# Fitting an antibody Fv to a Bacillota carrier domain

Target, a carrier domain-containing protein from Bacillota: MQEIKEIKNEIRSYMKENFLFGYKDDELLDDTSFLEIGVLDSTGIMELVAFLEREFKISVLDEEIIQENLDSIDLISDYLLKKLA

Starting Fv: VH: DVQLQESGPSLVKPSQTLSLTCSVTGDSISSHDWSWIRKFPGNRLEYMGYVDDDGSTDYNPSLKSRISITRDTSKNQYYLDLNSVTTEDTATYYCANGRLFYWGQGTLVTVSA VL: DIVLTQSPATLSVTPGNSVSLSCRASQSVDVFLHWYQQKSHESPRLLIKYIKVRESGIPSRFRGRGRGTRFRLSINSVETEDFGMYFCQQGFSDNLTFGGGTKLEIK

Backbone model:
């Protein structure tokens, strides 16, 4: 699925540029939990949400700001497909 | 903002290799995927392939035996090589990002003896 | 490969009238259907992404709709700058494909 692979790469680039200061690039897999590696706090989550809303022209509702939607590249991409449909 | 610019020869002889450069400004090519597209006379658009952020490639099956897409991250450029061209490869060639949302201005390449 | 069939091939319209352009896919492309405009001597310009999402700077008279295998681009009250080629493109499969285009021209 070509374009979904591109979307995951864009999310990965965003996370590396904005949250992975000092980390090696080789450890961010598509299923890596952002909470487990400690890259997201409450401010970081809201910055990620703002990025998704701007990049994909979607509206992220407050009740959708949950780990099941946002805690990995895979979860974010699944969430985006649902919002774009 | 990201800008893409194609460069290379406008005339190539049959059986030679068509080689084009895409220069990217406003972003690092190592963070994204990058594509080549061509438009034939008669307005048919054909996706040719891409190079991803790891340097891996994927090609249109119809071109796979003669296409190569490479990059030089130090120059922020990526390249198209199309081997063994014929007059049927005459087209306007575009570089674009992986999702095809940002395009270069295009360069016409004529294949003629 | 996923074949995208655009119709009509040419559409003649008087400015101020509205038009609808068709794109039909040989199989489902999910949300990965995009629309481009290309004027003479220019590169393609993204109009609509993901079936219905207008790109920044695109006038609201352009609207996308569809689902499954059937998609349409509507242009309400066509303006003189709207004349040119229109292409649909799918990003669902590994080998991205384009429709054959619809030429929008002055009647």
């Amino acid at each position: 699925m070509q374009e979904i692979k591109e979307i995951k790469n864009e999310i990965r680039s965003y996370m590396k540029e904005n949250f992975l200061f000092g980390y090696k690039d080789d450890e961010l897999l598509d299923d890596t939990s952002f909470l487990e590696i400690g890259v997201l706090d409450s401010t970081g989550i809201m910055e990620l949400v703002a990025f998704l809303e701007r990049e994909f022209k979607i509206s992220v509702l407050d009740e959708e700001i949950i780990q099941e939607n946002l805690d990995s590249i895979d979860l974010i991409s699944d969430y985006l497909l649902k919002k774009l449909a | 903002d990201v800008q893409l610019q194609e460069s290379g020869p406008s005339l190539v002889k049959p059986s030679q290799t068509l080689s084009l450069t895409c220069s990217v400004t406003g972003d690092s090519i190592s963070s994204h995927d990058w594509s080549w597209i061509r438009k034939f006379p008669g307005n048919r658009l054909e996706y040719m392939g891409y190079v991803d952020d790891d340097g891996s490639t994927d090609y249109n099956p119809s071109l796979k035996s003669r296409i190569s897409i490479t990059r030089d991250t130090s120059k922020n450029q990526y390249y198209l090589d199309l081997n063994s061209v014929t007059t049927e490869d005459t087209a306007t060639y575009y570089c674009a990002n992986g999702r095809l949302f940002y395009w270069g201005q295009g360069t016409l390449v004529t294949v003629s003896a | 490969d996923i074949v995208l069939t655009q119709s009509p091939a040419t559409l003649s319209v008087t400015p101020g009238n509205s038009v609808s352009l068709s794109c039909r896919a040989s199989q489902s492309v999910d949300v990965f259907l995009h629309w481009y405009q290309q004027k003479s001597h220019e590169s393609p310009r993204l109009l609509i992404k993901y079936i219905k999402v207008r790109e920044s700077g695109i006038p609201s008279r352009f609207r996308g709709r569809g689902r499954g295998t059937r998609f349409r681009l509507s242009i309400n009250s066509v303006e003189t700058e709207d004349f040119g080629m229109y292409f649909c493109q799918q990003g669902f499969s590994d080998n991205l494909t384009f429709g054959g285009g619809t030429k929008l021209e002055i009647k």

H: and L: mark the binder's heavy and light chains, and unprefixed residues belong to the target. Numbering is sequential along each chain. All structures and outcomes here are computed predictions, and none comes from an experiment.

The site is mostly helical. After Met1, the first helix presents acidic Glu3, Glu6 and Glu10 among Gln2, Lys5, Asn9 and Ser13. Beside them, Ile7, Phe56, Leu81 and Leu84 form a hydrophobic patch bordered by Glu55 and Lys57. At the start, H:Arg99 forms salt bridges with Glu10 and Glu55, while L:His34 and L:Tyr50 hydrogen-bond to Glu3. Each design is compared with its parent, the best design up to that point.

## CDR-L3 and the target's N-terminus

The first design puts phenylalanine in place of L:Gly91 and is predicted to bind more weakly. The glycine makes a backbone-to-backbone hydrogen bond with Glu3, whereas the variant cannot be placed reliably on the target. A ring may be hard to accommodate where the backbones come so close.

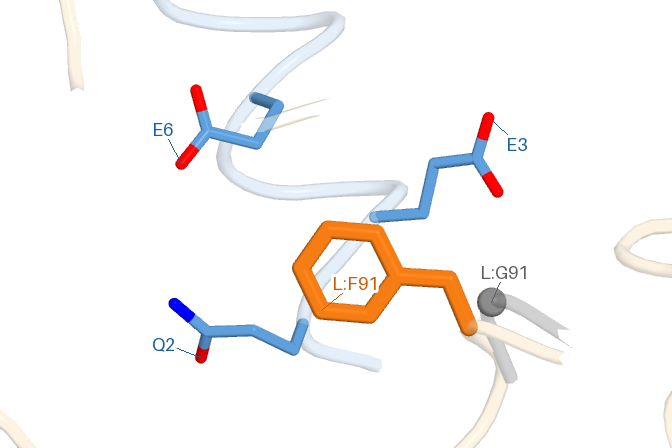
Phenylalanine in place of L:Gly91 near Gln2, Glu3 and Glu6, with the old residue gray, the new one orange and the target blue. Dashes in these pictures mark polar contacts in a single prediction; only those that persist from model to model count as bonds in the text.

With tyrosine in place of L:Phe92 and lysine in place of L:Leu96, the Fv is predicted to bind much more tightly. L:Tyr92 rests against Met1, where phenylalanine only grazed Gln2, and L:Lys96 hydrogen-bonds to Gln2, where leucine had no consistent partner. CDR-H1 gains hydrogen bonds to Gln2 and Glu6, although some contacts go, including the H:Arg99 bridge to Glu55. A better hold on the N-terminus probably helps, but the edits cannot be credited separately. Both carry forward.

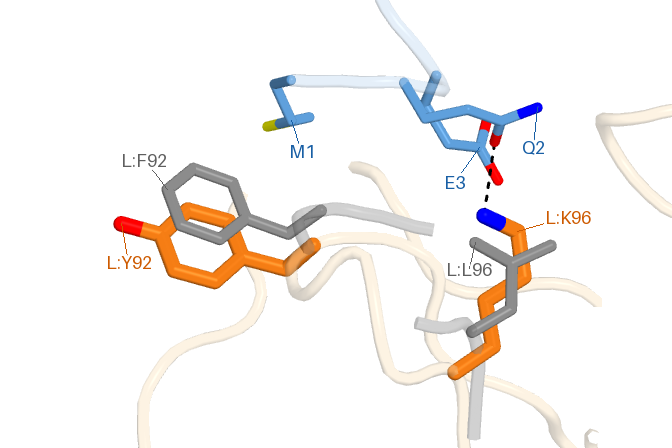
Tyrosine in place of L:Phe92 and lysine in place of L:Leu96, beside Met1, Gln2 and Glu3.

## CDR-L1, the light framework and neighbouring loops

Tyrosine in place of L:Phe32 is expected to reduce affinity sharply. This CDR-L1 ring still lies against Glu3, Ile4 and Leu81 but loses Met1, while L:Tyr50 recovers a hydrogen bond to Glu3. The hydroxyl may be costly to bury, though such modest contact changes hardly explain so large an effect.

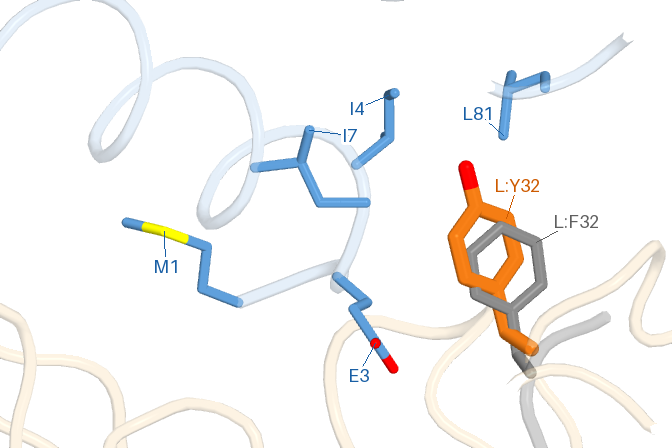
Tyrosine in place of L:Phe32, among Met1, Glu3, Ile4, Ile7 and Leu81.

Histidine in place of L:Lys49, together with tyrosine in place of L:Asp94, gives a design predicted to bind far more weakly. The framework lysine forms a salt bridge with Glu55, whereas histidine merely brushes Phe56 and Lys57. In CDR-L3, a hydrogen bond to the Gln2 backbone gives way to a backbone bond with Met1, and the recent CDR-H1 gains disappear. Losing the lysine's charge may contribute, even though H:Arg99 regains Glu55.

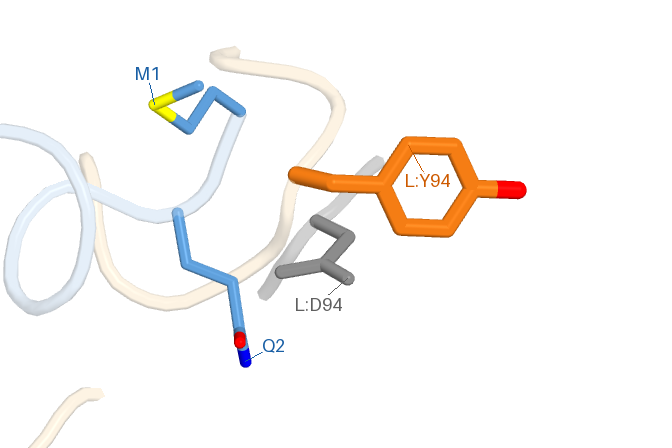
Tyrosine in place of L:Asp94, next to Met1 and Gln2.

## The loops along the first helix

Phenylalanine in place of H:His32 and leucine in place of L:Phe32 are together expected to enhance affinity. In CDR-H1, the new ring trades histidine's hydrogen bond to Glu6 for packing against that residue, and keeps Asn9. The smaller L:Leu32 retains Glu3 but releases Met1, Ile4 and Leu81, while L:Lys96 gains a salt bridge to Glu3. That pairing may outweigh the lost packing, though either edit could be responsible. This design becomes the parent.

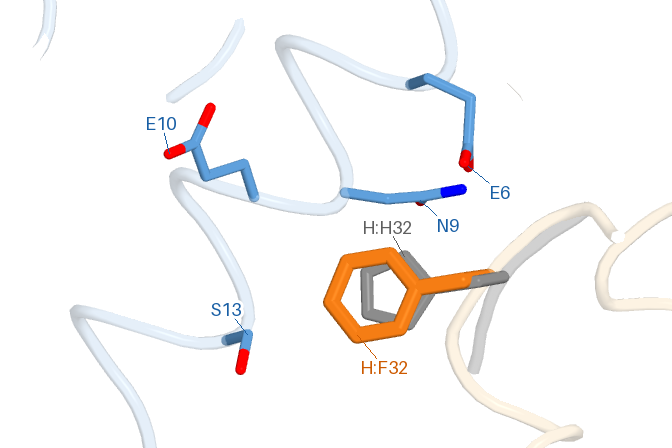
Phenylalanine in place of H:His32, alongside Glu6, Asn9, Glu10 and Ser13.

The next design has asparagine in place of H:Asp33 and lysine in place of H:Gly98, and is predicted to bind much more weakly. In the parent, the aspartate engages Gln2, Lys5 and Glu6, and the CDR-H3 glycine makes a backbone hydrogen bond with Gln2. The variant settles into no dependable arrangement, so crowding by the long lysine is only a guess.

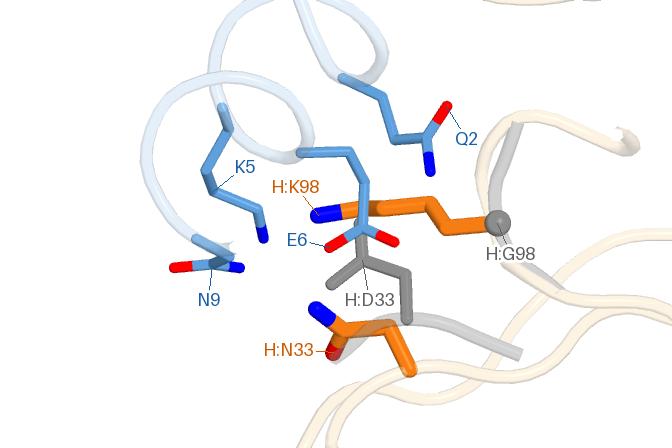
Asparagine in place of H:Asp33 and lysine in place of H:Gly98, laid onto the parent's pose near Gln2, Lys5, Glu6 and Asn9.

Combining glycine in place of H:Asp52 with arginine in place of L:Gly91 is expected to reduce affinity greatly. The arginine forms a salt bridge with Glu3, which L:Gly91 by now scarcely reaches. However, CDR-H2 loses the aspartate's bridge to Lys5, and the hydrogen bonds from L:His34 to Glu3 and H:Gly98 to Gln2 vanish. The new charge pair apparently cannot repay those losses.

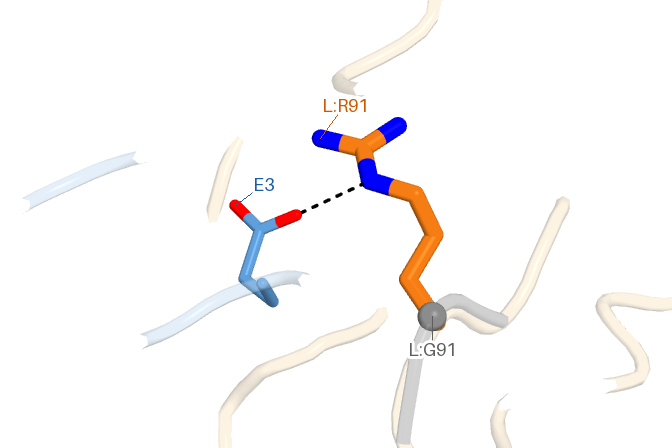
Arginine in place of L:Gly91, beside Glu3.

With alanine in place of H:Asp33, the Fv is predicted to bind more tightly. The aspartate hydrogen-bonds to Gln2 and pairs with Lys5, but also holds its negative charge near Glu6. Alanine gives up those bonds while keeping the packing and backbone hydrogen bond with Glu6, and H:Asp53 gains a hydrogen bond to Asn9. Relief of repulsion is a plausible reason, although H:Asp52 now sits near Glu6. Asparagine also removed the charge, which casts suspicion on the lysine that accompanied it. The alanine is kept.

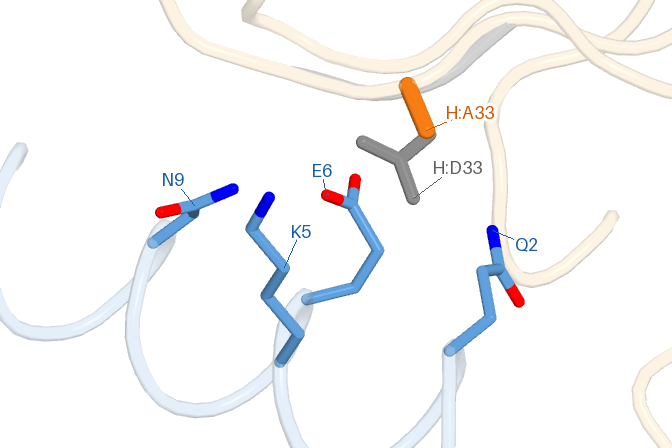
Alanine in place of H:Asp33, with Gln2, Lys5, Glu6 and Asn9.

## The hydrophobic patch and the adjoining helix

Leucine in place of L:Tyr50 is expected to reduce affinity substantially. The CDR-L2 tyrosine spans Ile7, Phe56 and Leu84, while leucine reaches only Phe56, and neighbouring L:Lys49 loses its hydrogen bond to the Glu55 backbone. Hydrophobicity alone seems insufficient without the breadth of the ring.

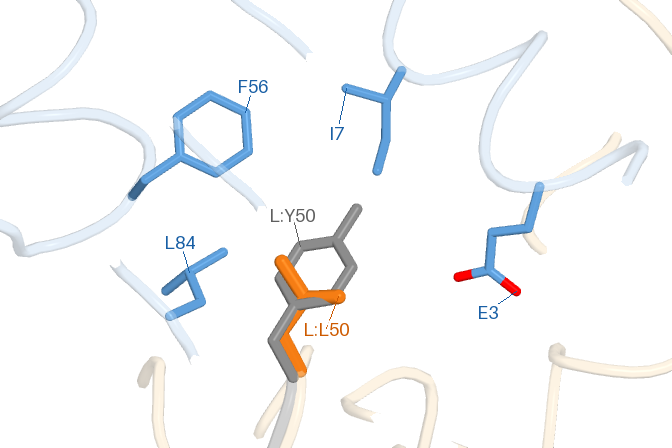
Leucine in place of L:Tyr50, facing Glu3, Ile7, Phe56 and Leu84.

A design with asparagine in place of L:Leu32 and threonine in place of L:Lys96 is predicted to bind far more weakly. Asparagine keeps little of leucine's contact with Glu3. Threonine hydrogen-bonds to the Met1 backbone but replaces neither the lysine's bond to Gln2 nor its salt bridge to Glu3. A short, neutral side chain probably suits this acidic spot poorly, though both edits may contribute.

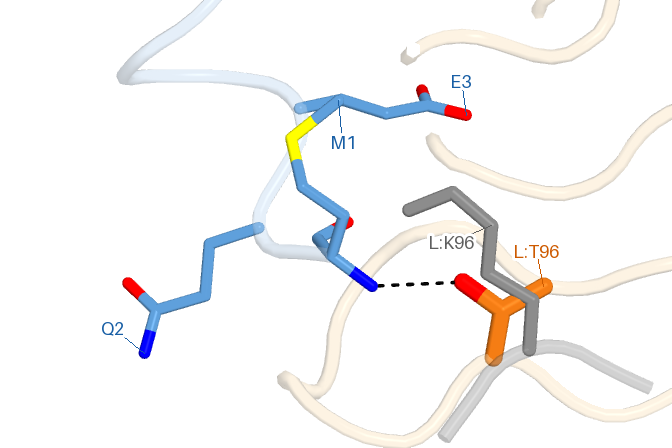
Threonine in place of L:Lys96, near Met1, Gln2 and Glu3.

Tyrosine in place of H:Phe32 leaves predicted affinity essentially unchanged. Either ring lies against Glu6 and Asn9, and the contact with Ser13 becomes a hydrogen bond. That bond may simply replace one to water. The parent keeps phenylalanine.

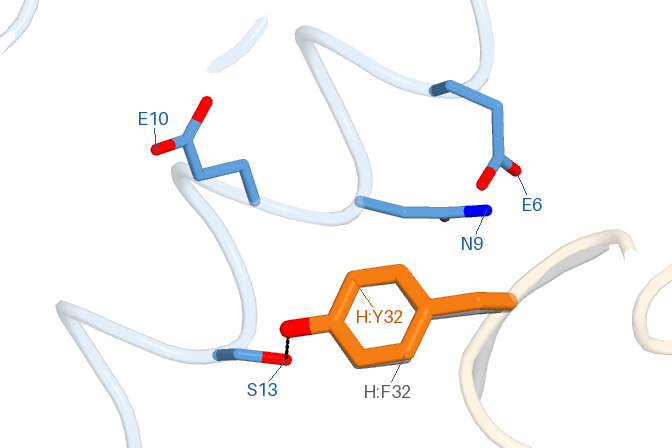
Tyrosine in place of H:Phe32, alongside Glu6, Asn9, Glu10 and Ser13.

Tyrosine in place of L:Gly91, paired with arginine in place of L:Lys96, is expected to reduce affinity markedly. In the parent, the glycine skims Met1 and Glu3 while the lysine holds Gln2 and Glu3. The variant yields no trustworthy complex to compare. Phenylalanine at L:91 did the same, which points to the ring without clearing the arginine.

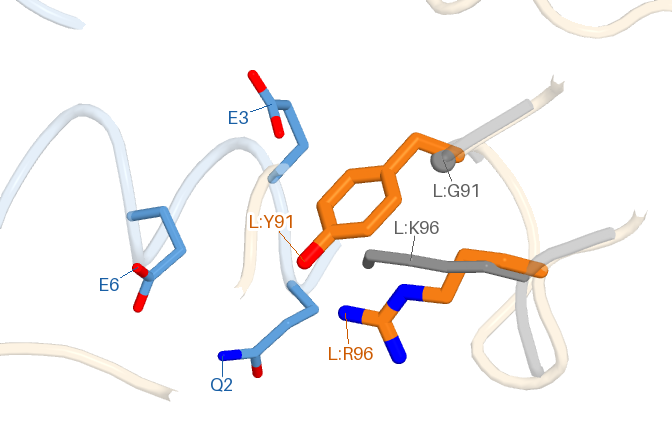
Tyrosine in place of L:Gly91 and arginine in place of L:Lys96, with Gln2, Glu3 and Glu6.

## Around CDR-L2 and CDR-H2

With arginine in place of H:Tyr50 and asparagine in place of L:Tyr50, the design is predicted to bind much more weakly. The CDR-H2 arginine keeps tyrosine's contact with Gln2 and adds a hydrogen bond, but brings positive charge close to Lys5. The asparagine leaves Ile7 and Phe56 and hardly meets Leu84, and L:Lys49 loses its salt bridge. Both repulsion and lost packing could be at work.

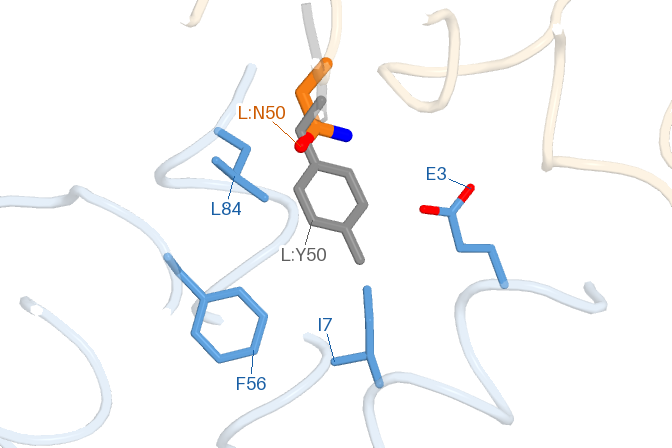
Asparagine in place of L:Tyr50, facing Glu3, Ile7, Phe56 and Leu84.

Asparagine in place of L:Tyr50, now with aspartate in place of L:Tyr92, is expected to reduce affinity steeply. The asparagine retains only Leu84, the aspartate largely lets go of Met1, and the L:Lys49 bridge to Glu55 again breaks. Neither edit is isolated, but small polar residues look like poor substitutes for rings on these nonpolar surfaces.

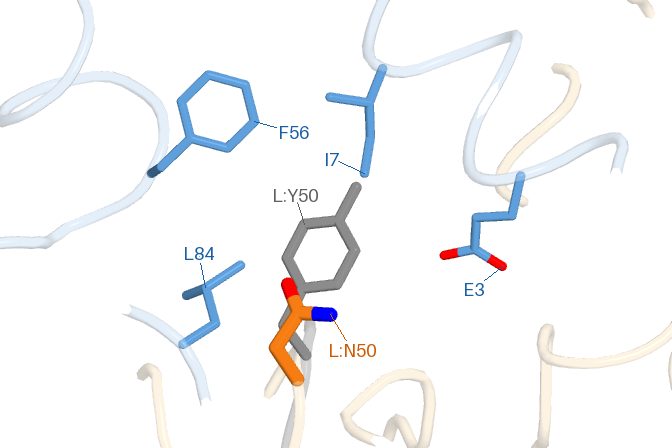
Asparagine in place of L:Tyr50, shown with Glu3, Ile7, Phe56 and Leu84.

Leucine in place of H:Phe32 and glycine in place of H:Asp53 produce an Fv predicted to bind far more weakly. Leucine keeps Asn9 but misses Glu6 and Ser13. Glycine finds no lasting partner, where aspartate had a salt bridge to Lys5 and a hydrogen bond to Asn9. The edits appear to loosen the same stretch of helix.

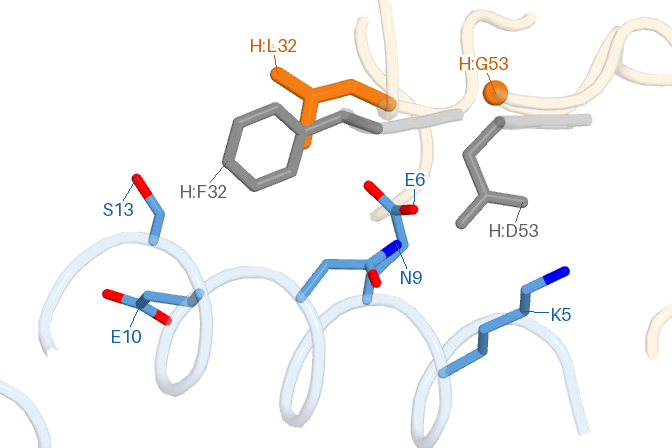
Leucine in place of H:Phe32 and glycine in place of H:Asp53, near Lys5, Glu6, Asn9, Glu10 and Ser13.

Tryptophan in place of H:Asp53 is expected to reduce affinity. Despite its size, it makes only glancing contact with Lys5 and Asn9, the aspartate's bonding partners. This suggests that charge and hydrogen bonding matter more here than bulk.

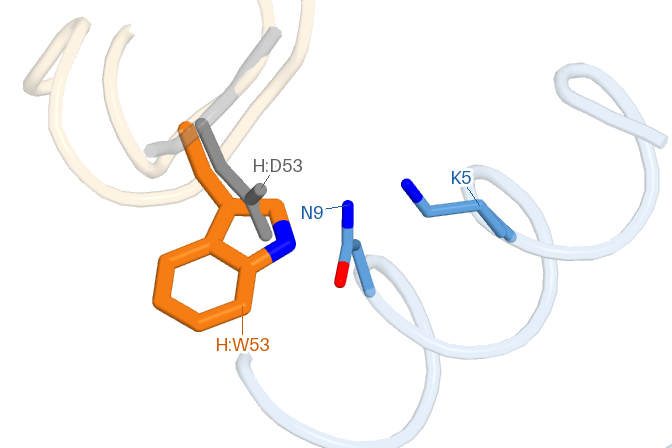
Tryptophan in place of H:Asp53, beside Lys5 and Asn9.

## The whole interface

The best design is the one that introduces H:Ala33, and it also carries H:Phe32, L:Leu32, L:Tyr92 and L:Lys96. Its interface is modelled with confidence, and it is predicted to bind much more tightly than the starting Fv.

Final Fv: VH: DVQLQESGPSLVKPSQTLSLTCSVTGDSISSFAWSWIRKFPGNRLEYMGYVDDDGSTDYNPSLKSRISITRDTSKNQYYLDLNSVTTEDTATYYCANGRLFYWGQGTLVTVSA VL: DIVLTQSPATLSVTPGNSVSLSCRASQSVDVLLHWYQQKSHESPRLLIKYIKVRESGIPSRFRGRGRGTRFRLSINSVETEDFGMYFCQQGYSDNKTFGGGTKLEIK

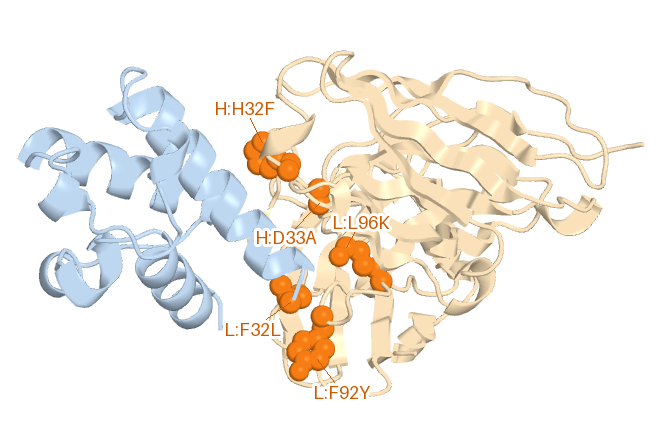
The final complex, with the target pale blue, the binder pale orange and the side chains that differ from the start as orange spheres.

The predictions favor charges matched to their immediate neighbours: L:Lys96 at Glu3, H:Arg99 at Glu10, L:Lys49 at Glu55, and H:Asp52 and H:Asp53 at Lys5. Beside Glu6, small, neutral alanine is preferred to aspartate at H:33. They also favor rings, with L:Tyr50 across the hydrophobic patch, L:Tyr92 against Met1, and phenylalanine or tyrosine at H:32 along the first helix. Single edits support the choices at H:33, H:53 and L:50 most directly. The others rest mainly on paired edits or, for H:Arg99, on contacts alone.

The favored designs keep glycine at L:91 and H:98, and a side chain without polar groups at L:32. In these predictions, the things to avoid are bulk at those glycines, shrinking the rings at L:50, L:92 and H:32, and adding a new contact at the expense of the bonds around Gln2, Glu3 and Lys5.